Mutating a minibinder against a chytrid HMG box protein

The target was an HMG box domain-containing protein from Chytriomycetaceae, with this sequence: MPKATKTKPSKAKPAKAKKDPNAPKKALSAYLLFANDNRARIREENPDASFGQIGKLLGAEWKEATEATKQKYSALQEKDKARYAKAMSSYTPGEEAEKSEEEAEAPADDDDDE

The starting binder was a three-helix protein of 75 residues: SSSSEEQFLQEVIEYFQEAVENNGGSDADTLEEIHDFLMKVIKEELRKFKDRRLIRKARRVLYKKYKKLKKKIKQ

The predicted pose of the binder on its target:
């Protein structure tokens, strides 16, 4: 009697990596750069706010931001695009060791069964 | 009861839509950036609870919303 019909790798098939974890991270938009700068502070100022309420607070602050602030983050977005373009020109699909470790961290954690 | 879980997943979807509106539009690069940003945020929020099941459900809901929006702009 075969003990387990299953050596079936139903545990999340590690070969299912459809994402390319070694691709450089895309440039952030102006709003996301603003959110990165401000989310931690808003969480500390509103410790009882829910996940969605923090998102609404971030959106409201962005909508009320001055044009100078929006232009500041638009300029930062342009700089981030330049960094992404340079990263893409240095990006080698065969060089998976160093860049993929940081970016693939999330999906590799998902496959643990124990 | 799973009603608080459904409420959280609904907040994830709404946050995605708000981020798209705050960006003033959606192209494929922007949608991917919002998706990755929200995954990072969700992991931070749920890390202290060690709730891998809820993180996995949130990831699926978020990815489903992302794919739906991405198909619309390919039109």
């Amino acid at each position: 009697m075969p003990k387990a019909t299953k050596t079936k790798p139903s545990k999340a098939k590690p070969a299912k990596a459809k994402k390319d974890p070694n691709a450089p991270k895309k440039a952030l938009s102006a709003y996301l750069l603003f959110a990165n700068d401000n989310r931690a502070r808003i969480r500390e100022e509103n410790p009882d706010a829910s996940f969605g309420q923090i998102g609404k607070l971030l959106g409201a602050e962005w909508k009320e931001a001055t044009e100078a602030t929006k232009q500041k983050y638009s300029a930062l977005q342009e700089k981030d695009k330049a960094r992404y373009a340079k990263a893409m020109s240095s990006y080698t699909p065969g060089e998976e060791a160093e860049k993929s470790e940081e970016e693939a961290e999330a999906p590799a954690d998902d496959d643990d069964d124990e | 009861s799973s009603s608080s879980e459904e409420q959280f997943l609904q907040e994830v979807i709404e946050y995605f839509q708000e981020a798209v509106e705050n960006n003033g539009g959606s192209d494929a690069d922007t949608l991917e950036e919002i998706h990755d940003f929200l995954m990072k945020v969700i992991k931070e929020e749920l890390r202290k609870f060690k709730d891998r099941r809820l993180i996995r459900k949130a990831r699926r809901v978020l990815y489903k919303k992302y794919k739906k929006l991405k198909k619309k702009i390919k039109q």

The site lay mostly on the target's helices, where Tyr31, Leu32, Phe51 and Trp62 offered nonpolar surface near the positive charges of Lys26, Arg39 and Arg43. The binder met it with its first two helices. All structures and binding effects here are model predictions, and experiments might show otherwise. Each round mutated the parent sequence, meaning the best binder so far, and was compared with it.

Round 1 tried E11D+E33A+V41P+R52E. The binder's Glu11 had hydrogen-bonded to the backbone of target Gly52, Glu33 had rested on target Lys26, Ala27 and Leu28, and Val41 on target Arg39 and Phe51. Binder Arg52 had no lasting contact. Predicted binding was essentially unchanged, so the parent stayed. In a shifted pose, Asp11 and Pro41 kept the old partners while Ala33 only grazed the target, suggesting that Glu33's packing was dispensable.

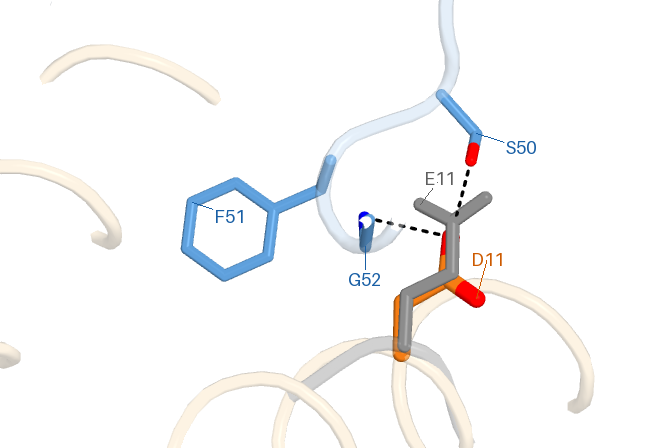
E11D by Ser50, Phe51 and Gly52, with the old side chain gray (overlaid on the new pose), the new one orange and target residues blue. Each close-up shows one of several predicted models, with close polar atoms joined by dashes; the description keeps to bonds found in a majority of the models.

Round 2 combined N23S+E33A+Y63R+Y66F. The binder's Asn23 had hydrogen-bonded to target Ser29, Glu33 lay against the target loop around Ala27, and both tyrosines lacked steady contacts. The combination was expected to help and became the parent sequence. Ser23 preserved the hydrogen bond with a shorter side chain, Ala33 again made little contact, and Arg63 brushed target Pro107. These contacts did not explain the gain.

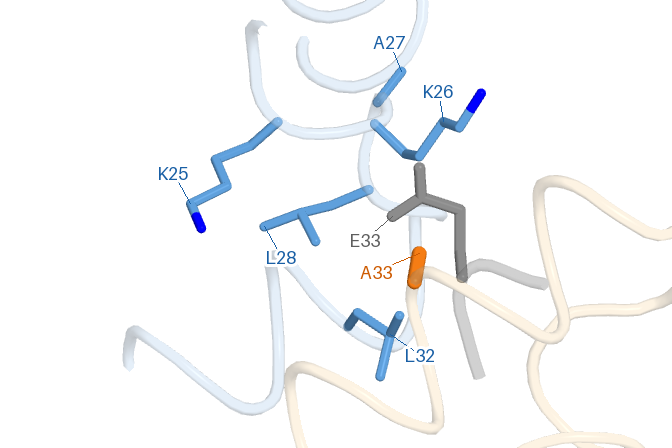
E33A near target Lys26, Ala27, Leu28 and Leu32.

Round 3 introduced F8M+E11D+D29I+E45I. The binder's Phe8 and Glu45 had flanked target Phe51, and Glu11 had bonded to target Ser50 and Gly52. Binder Asp29 had formed a salt bridge with target Lys26, as Glu45 had with target Arg39 and Arg43. Predicted binding was greatly reduced, and the variant was dropped. It could not be placed reliably, so its contacts were unknown. Removing two acids that faced positive charges, along with an aromatic ring, was a plausible cause.

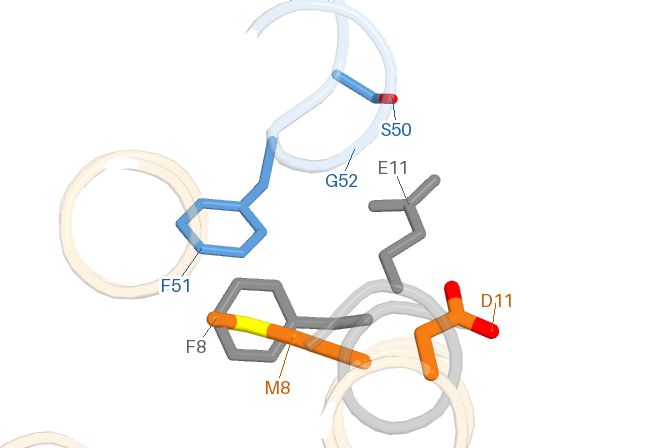
E11D and F8M by target Ser50, Phe51 and Gly52, overlaid on the earlier pose.

In round 4 the mutations were E11D+E18V+R59L. The binder's Glu11 held target Ser50 and Gly52, Glu18 skimmed target Gly55, Lys56 and Gly59, and Arg59 had no steady partner. With predicted binding about level, the parent was retained. Asp11 lost the Ser50 bond and Val18 stayed peripheral, but the pose moved and binder Glu14 paired with target Lys56, perhaps compensating.

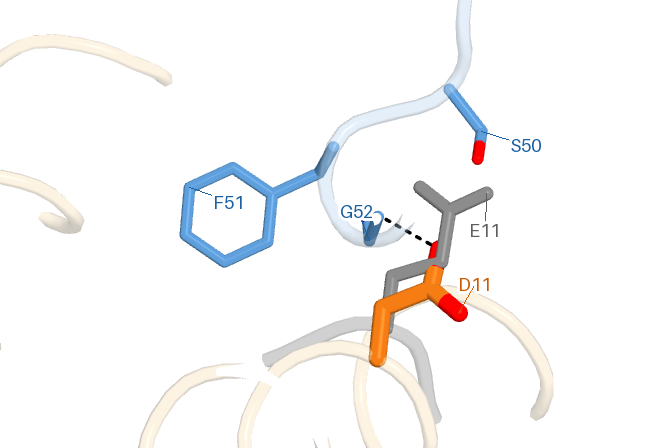
E11D beside target Ser50, Phe51 and Gly52.

Round 5 tested E14I+A33V+K48P+K74N. The binder's Glu14 had made slight contact with target Lys56, and Ala33 with the loop around target Lys26. Binder Lys48 sat near the like charge of target Arg43, and Lys74 had no stable contact. The set was expected neither to help nor to hurt, and was not kept. Ile14 packed against Lys56 and Val33 against Lys26 and Leu28, but binder residues 29, 32 and 34 lost packing as the pose shifted. Gains and losses may have cancelled.

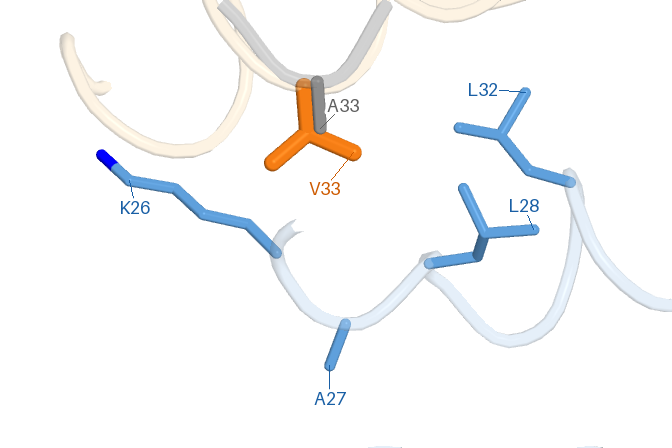
A33V near target Lys26, Ala27, Leu28 and Leu32, with the old binder overlaid on the new pose.

Round 6 made Y15N+V41L+K65A. The binder's Tyr15 had lain on target Phe51 and Gly55, Val41 on target Arg39 and Phe51, and Lys65 had no steady contact. Predicted binding improved, giving a new parent sequence. The binder repositioned, with Asn15 hydrogen-bonding to the backbone of target Gly52 and Glu14 pairing with target Lys56. Leu41 kept valine's partners. Glycine leaves its backbone accessible to a small polar group, and leucine may have filled the space by Phe51 better, though neither mutation was tested alone.

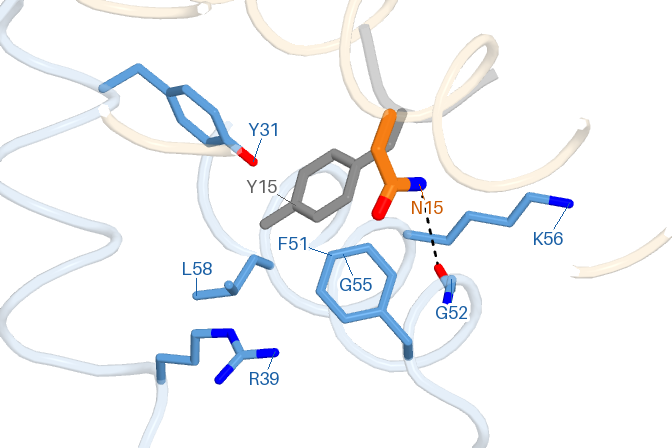
Y15N among target Tyr31, Phe51, Gly52, Gly55 and Lys56.

Round 7 brought E18D+N22D+I34M+L41E. The binder's Glu18 had paired with target Lys63, Asn22 had contacted target Tyr31 and Trp62, Ile34 target Leu32, and Leu41 target Arg39 and Phe51. These mutations were expected to hurt badly and were discarded. In the altered pose, Asp18, Asp22 and Glu41 formed salt bridges with target Lys56, Lys63 and Arg39 respectively, and Met34 stayed on Leu32. However, the mutated side chains no longer packed on Trp62 or Phe51. Exposed charge pairs probably could not replace that aromatic packing.

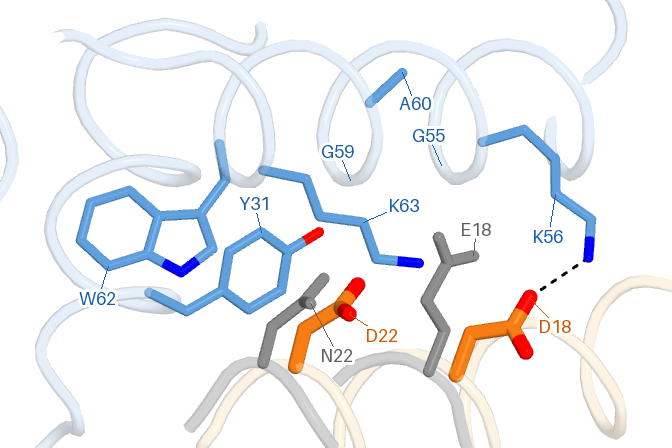
N22D and E18D near target Tyr31, Lys56, Trp62 and Lys63.

Round 8 examined A19K+R56M+R59Q. The binder's Ala19 had sat on target Tyr31, Arg56 had grazed target Asp110, and Arg59 had no regular partner. Little changed in predicted binding, and the parent stood. Lys19 of the binder reached both Tyr31 and Leu32 of the target, but the pose shifted and the Glu14 salt bridge and Asn15 backbone bond disappeared, apparently an even trade.

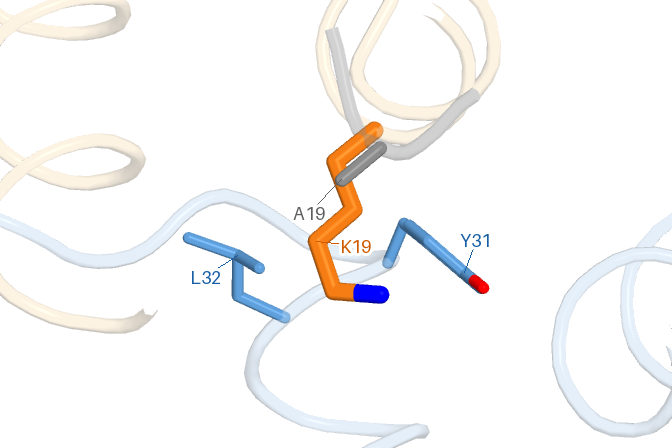
A19K beside target Tyr31 and Leu32.

Round 9 tried I34T+H35R+K67R. The binder's Ile34 had packed against target Leu32, His35 had just reached target Lys19, and Lys67 made no steady contact. Predicted binding was improved, and this became the parent sequence. Yet Thr34 touched Leu32 only lightly, Arg35 lay near the like charge of target Lys19, and Arg67 found no partner. The contacts offered no explanation.

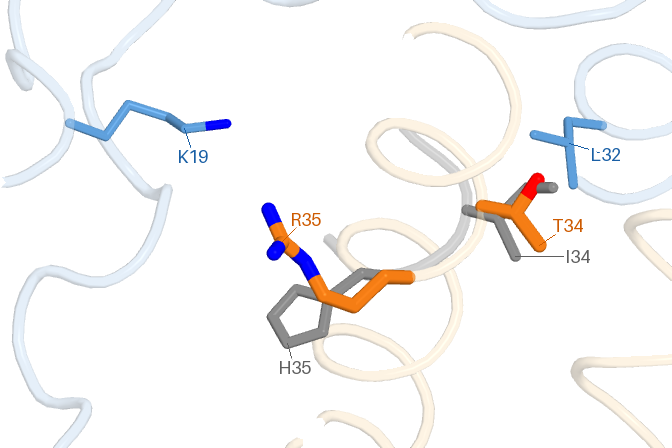
I34T and H35R near target Lys19 and Leu32.

Round 10 applied F8Y+D29W+T34D+R59K. The binder's Phe8 had rested on target Phe51 and Asp29 on target Lys26, while Thr34 brushed target Leu32 and Arg59 brushed target Asp109 and Asp110. Predicted binding fell sharply, so the parent remained. Tyr8 still met Phe51, but Trp29 lay on target Tyr84 and Asp34 bonded to target Ser29. The displaced binder lost the hydrogen bonds from Ser23 to Ser29 and Glu11 to Gly52. Losing an acid near Lys26, or placing one against greasy Leu32, may have been responsible.

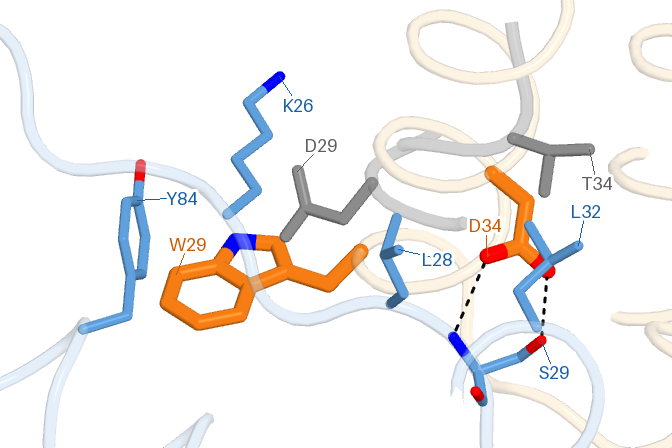
T34D and D29W with target Lys26, Ser29, Leu32 and Tyr84.

Round 11 combined F8V+F37I+L41N+E45D. The binder's Phe8, Leu41 and Glu45 had surrounded target Phe51, with Glu45 also pairing with target Arg43. Binder Phe37 had covered target Leu32, Ala35 and Asn36. The set was expected to hurt and was left behind. Val8 lost steady contact, Ile37 moved toward target Leu28, and polar Asn41 sat against Phe51. Although Asp45 bridged target Arg39 and Arg43, the shrunken nonpolar surface probably mattered more.

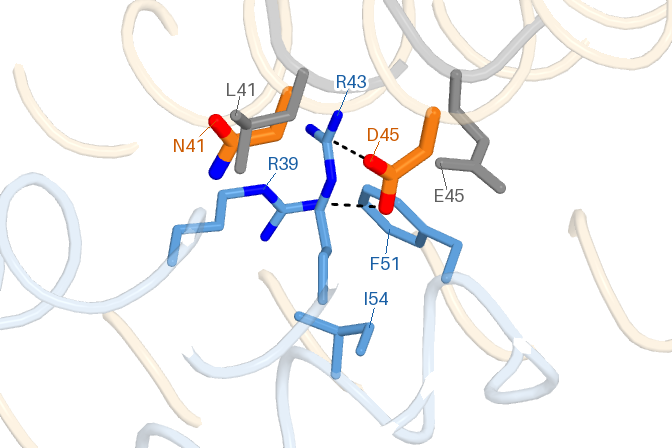
E45D and L41N by target Arg39, Arg43 and Phe51.

Round 12 tested E11D+K43R+D51S. Of the three binder residues, only Glu11 had steady contacts, hydrogen-bonding to target Ser50 and Gly52. Predicted binding held steady, and the parent was kept. Asp11 still touched Gly52 but made neither bond, and binder Asn15 lost its own, suggesting that these bonds contributed modestly.

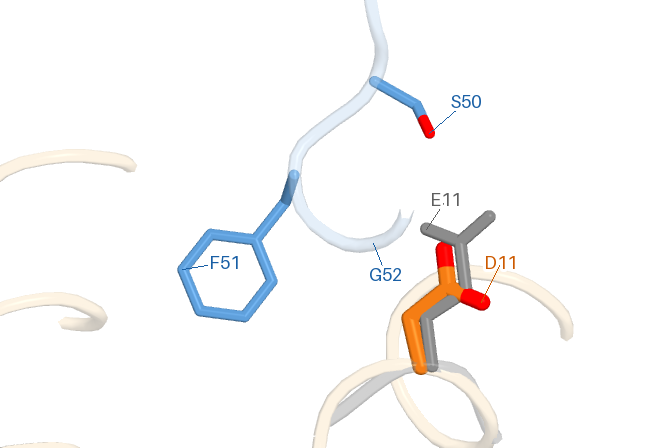
E11D near target Ser50, Phe51 and Gly52.

Round 13 introduced E11D+L38M+V61A. Alongside Glu11's bonds to target Ser50 and Gly52, binder Leu38 had only skirted target Phe51, and Val61 had no lasting contact. No real change in binding was predicted, leaving the parent in place. In a shifted pose, flexible Met38 packed on Phe51, possibly offsetting the bonds that Asp11 lacked.

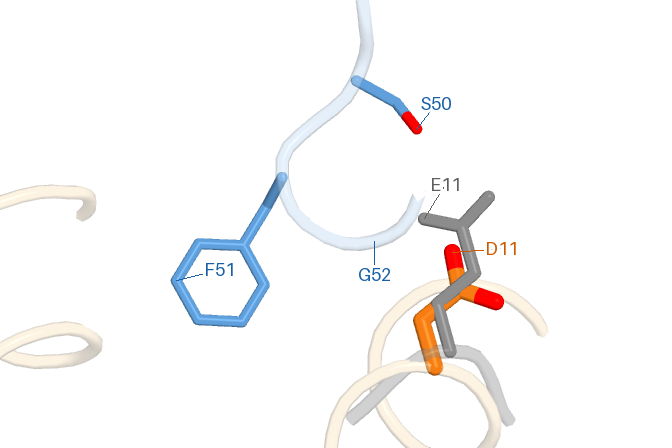
E11D next to target Ser50, Phe51 and Gly52.

Round 14 made N22L+S23H+E32Y+A33K. The binder's Asn22 had lain on target Tyr31 and Trp62, Ser23 had bonded to target Ser29, Glu32 had paired with target Lys19 and Lys26, and Ala33 had grazed the neighboring loop. Predicted binding was reduced, and the variant was set aside. Leu22 and His23 touched more of the target, but Tyr32 had no steady contact and Lys33 very little. Losing both salt bridges while adding positive charge near lysines was a likely cost.

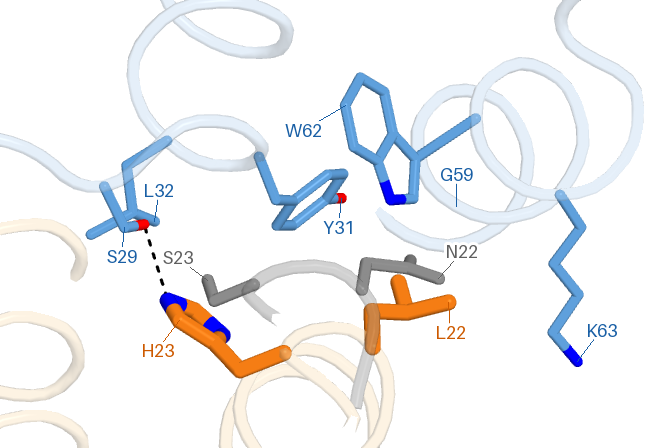
N22L and S23H among target Ser29, Tyr31, Leu32, Trp62 and Lys63.

Round 15 tried E11D+D51S+R59Y. The binder's Glu11 bonded to target Ser50 and Gly52, Asp51 had no steady partner, and Arg59 lightly touched target Asp109 and Asp110. The expected effect on binding was negligible, so nothing was carried forward. Asp11 again lacked both bonds and Tyr59 had no stable contact, implying that Arg59's brush with the acidic tail added little.

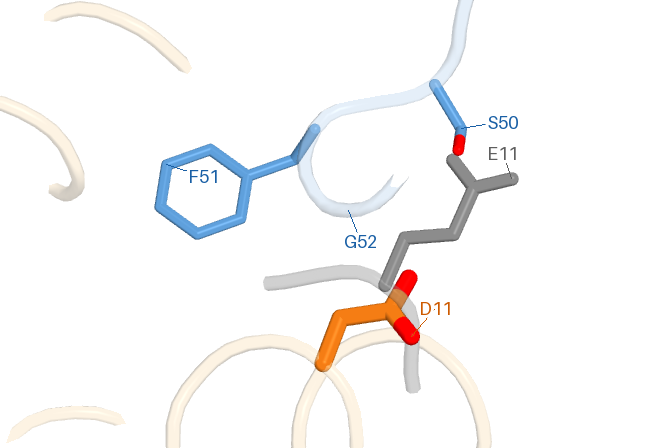
E11D by target Ser50, Phe51 and Gly52.

Round 16 used E11D+K48P+R59L. The binder's Glu11 and Arg59 started with those same contacts, and Lys48 with no steady one. Predicted binding was about the same, and the parent stayed. The pose moved, Asp11 kept only its packing on target Gly52, and binder Glu45 gained packing on target Arg43. Pro48 and Leu59 found no partners, so their peripheral positions probably explained the tolerance.

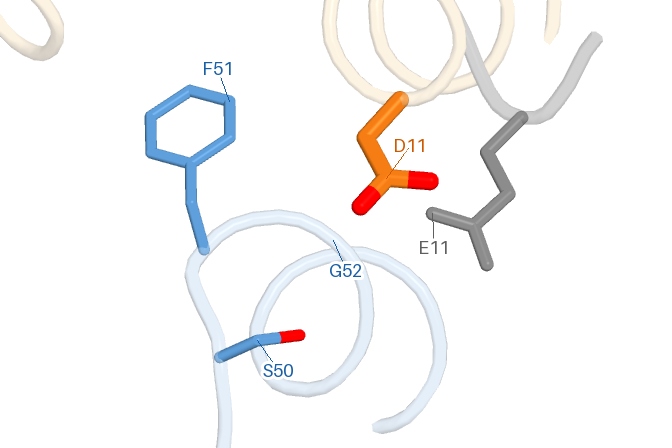
E11D alongside target Ser50, Phe51 and Gly52.

The best design came from round 9 and accumulated the mutations of rounds 2, 6 and 9. Its predicted binding was far better than that of the starting binder, with a confidently modelled interface. Its sequence was: SSSSEEQFLQEVIENFQEAVENSGGSDADTLEATRDFLMKLIKEELRKFKDRRLIRKARRVLRKAFRKLKKKIKQ

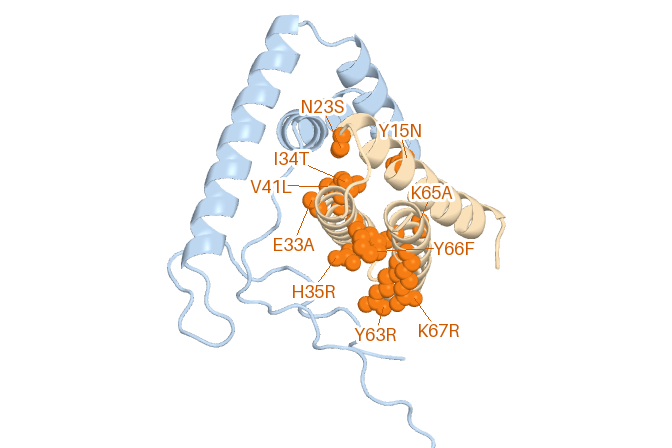
The final complex, with the target pale blue, the binder pale orange and side chains that differ from the start as orange spheres.

The predictions favored nonpolar side chains around target Phe51, supplied by binder Phe8, Leu41 and Ile42, and an aromatic Phe37 over target Leu32, Ala35 and Asn36. Binder Ala19 and Asn22 covered target Tyr31, with Asn22 also reaching Trp62, while small polar Asn15 and Ser23 bonded to target Gly52 and Ser29. Acids suited the basic rim: binder Asp29 and Glu32 by target Lys26, Glu45 by Arg43, and Glu14 and Glu18 by Lys56, although those at 14 and 18 were replaceable. Binder Arg63 paired with target Asp110, and position 11 accepted either acid.

Since mutations always came in groups, the warnings were also inferences. The predictions disfavored sets that replaced Phe8 or Phe37, made position 41 polar or charged, or removed the acids at 29, 32 or 45, and extra contacts elsewhere did not make up for those losses.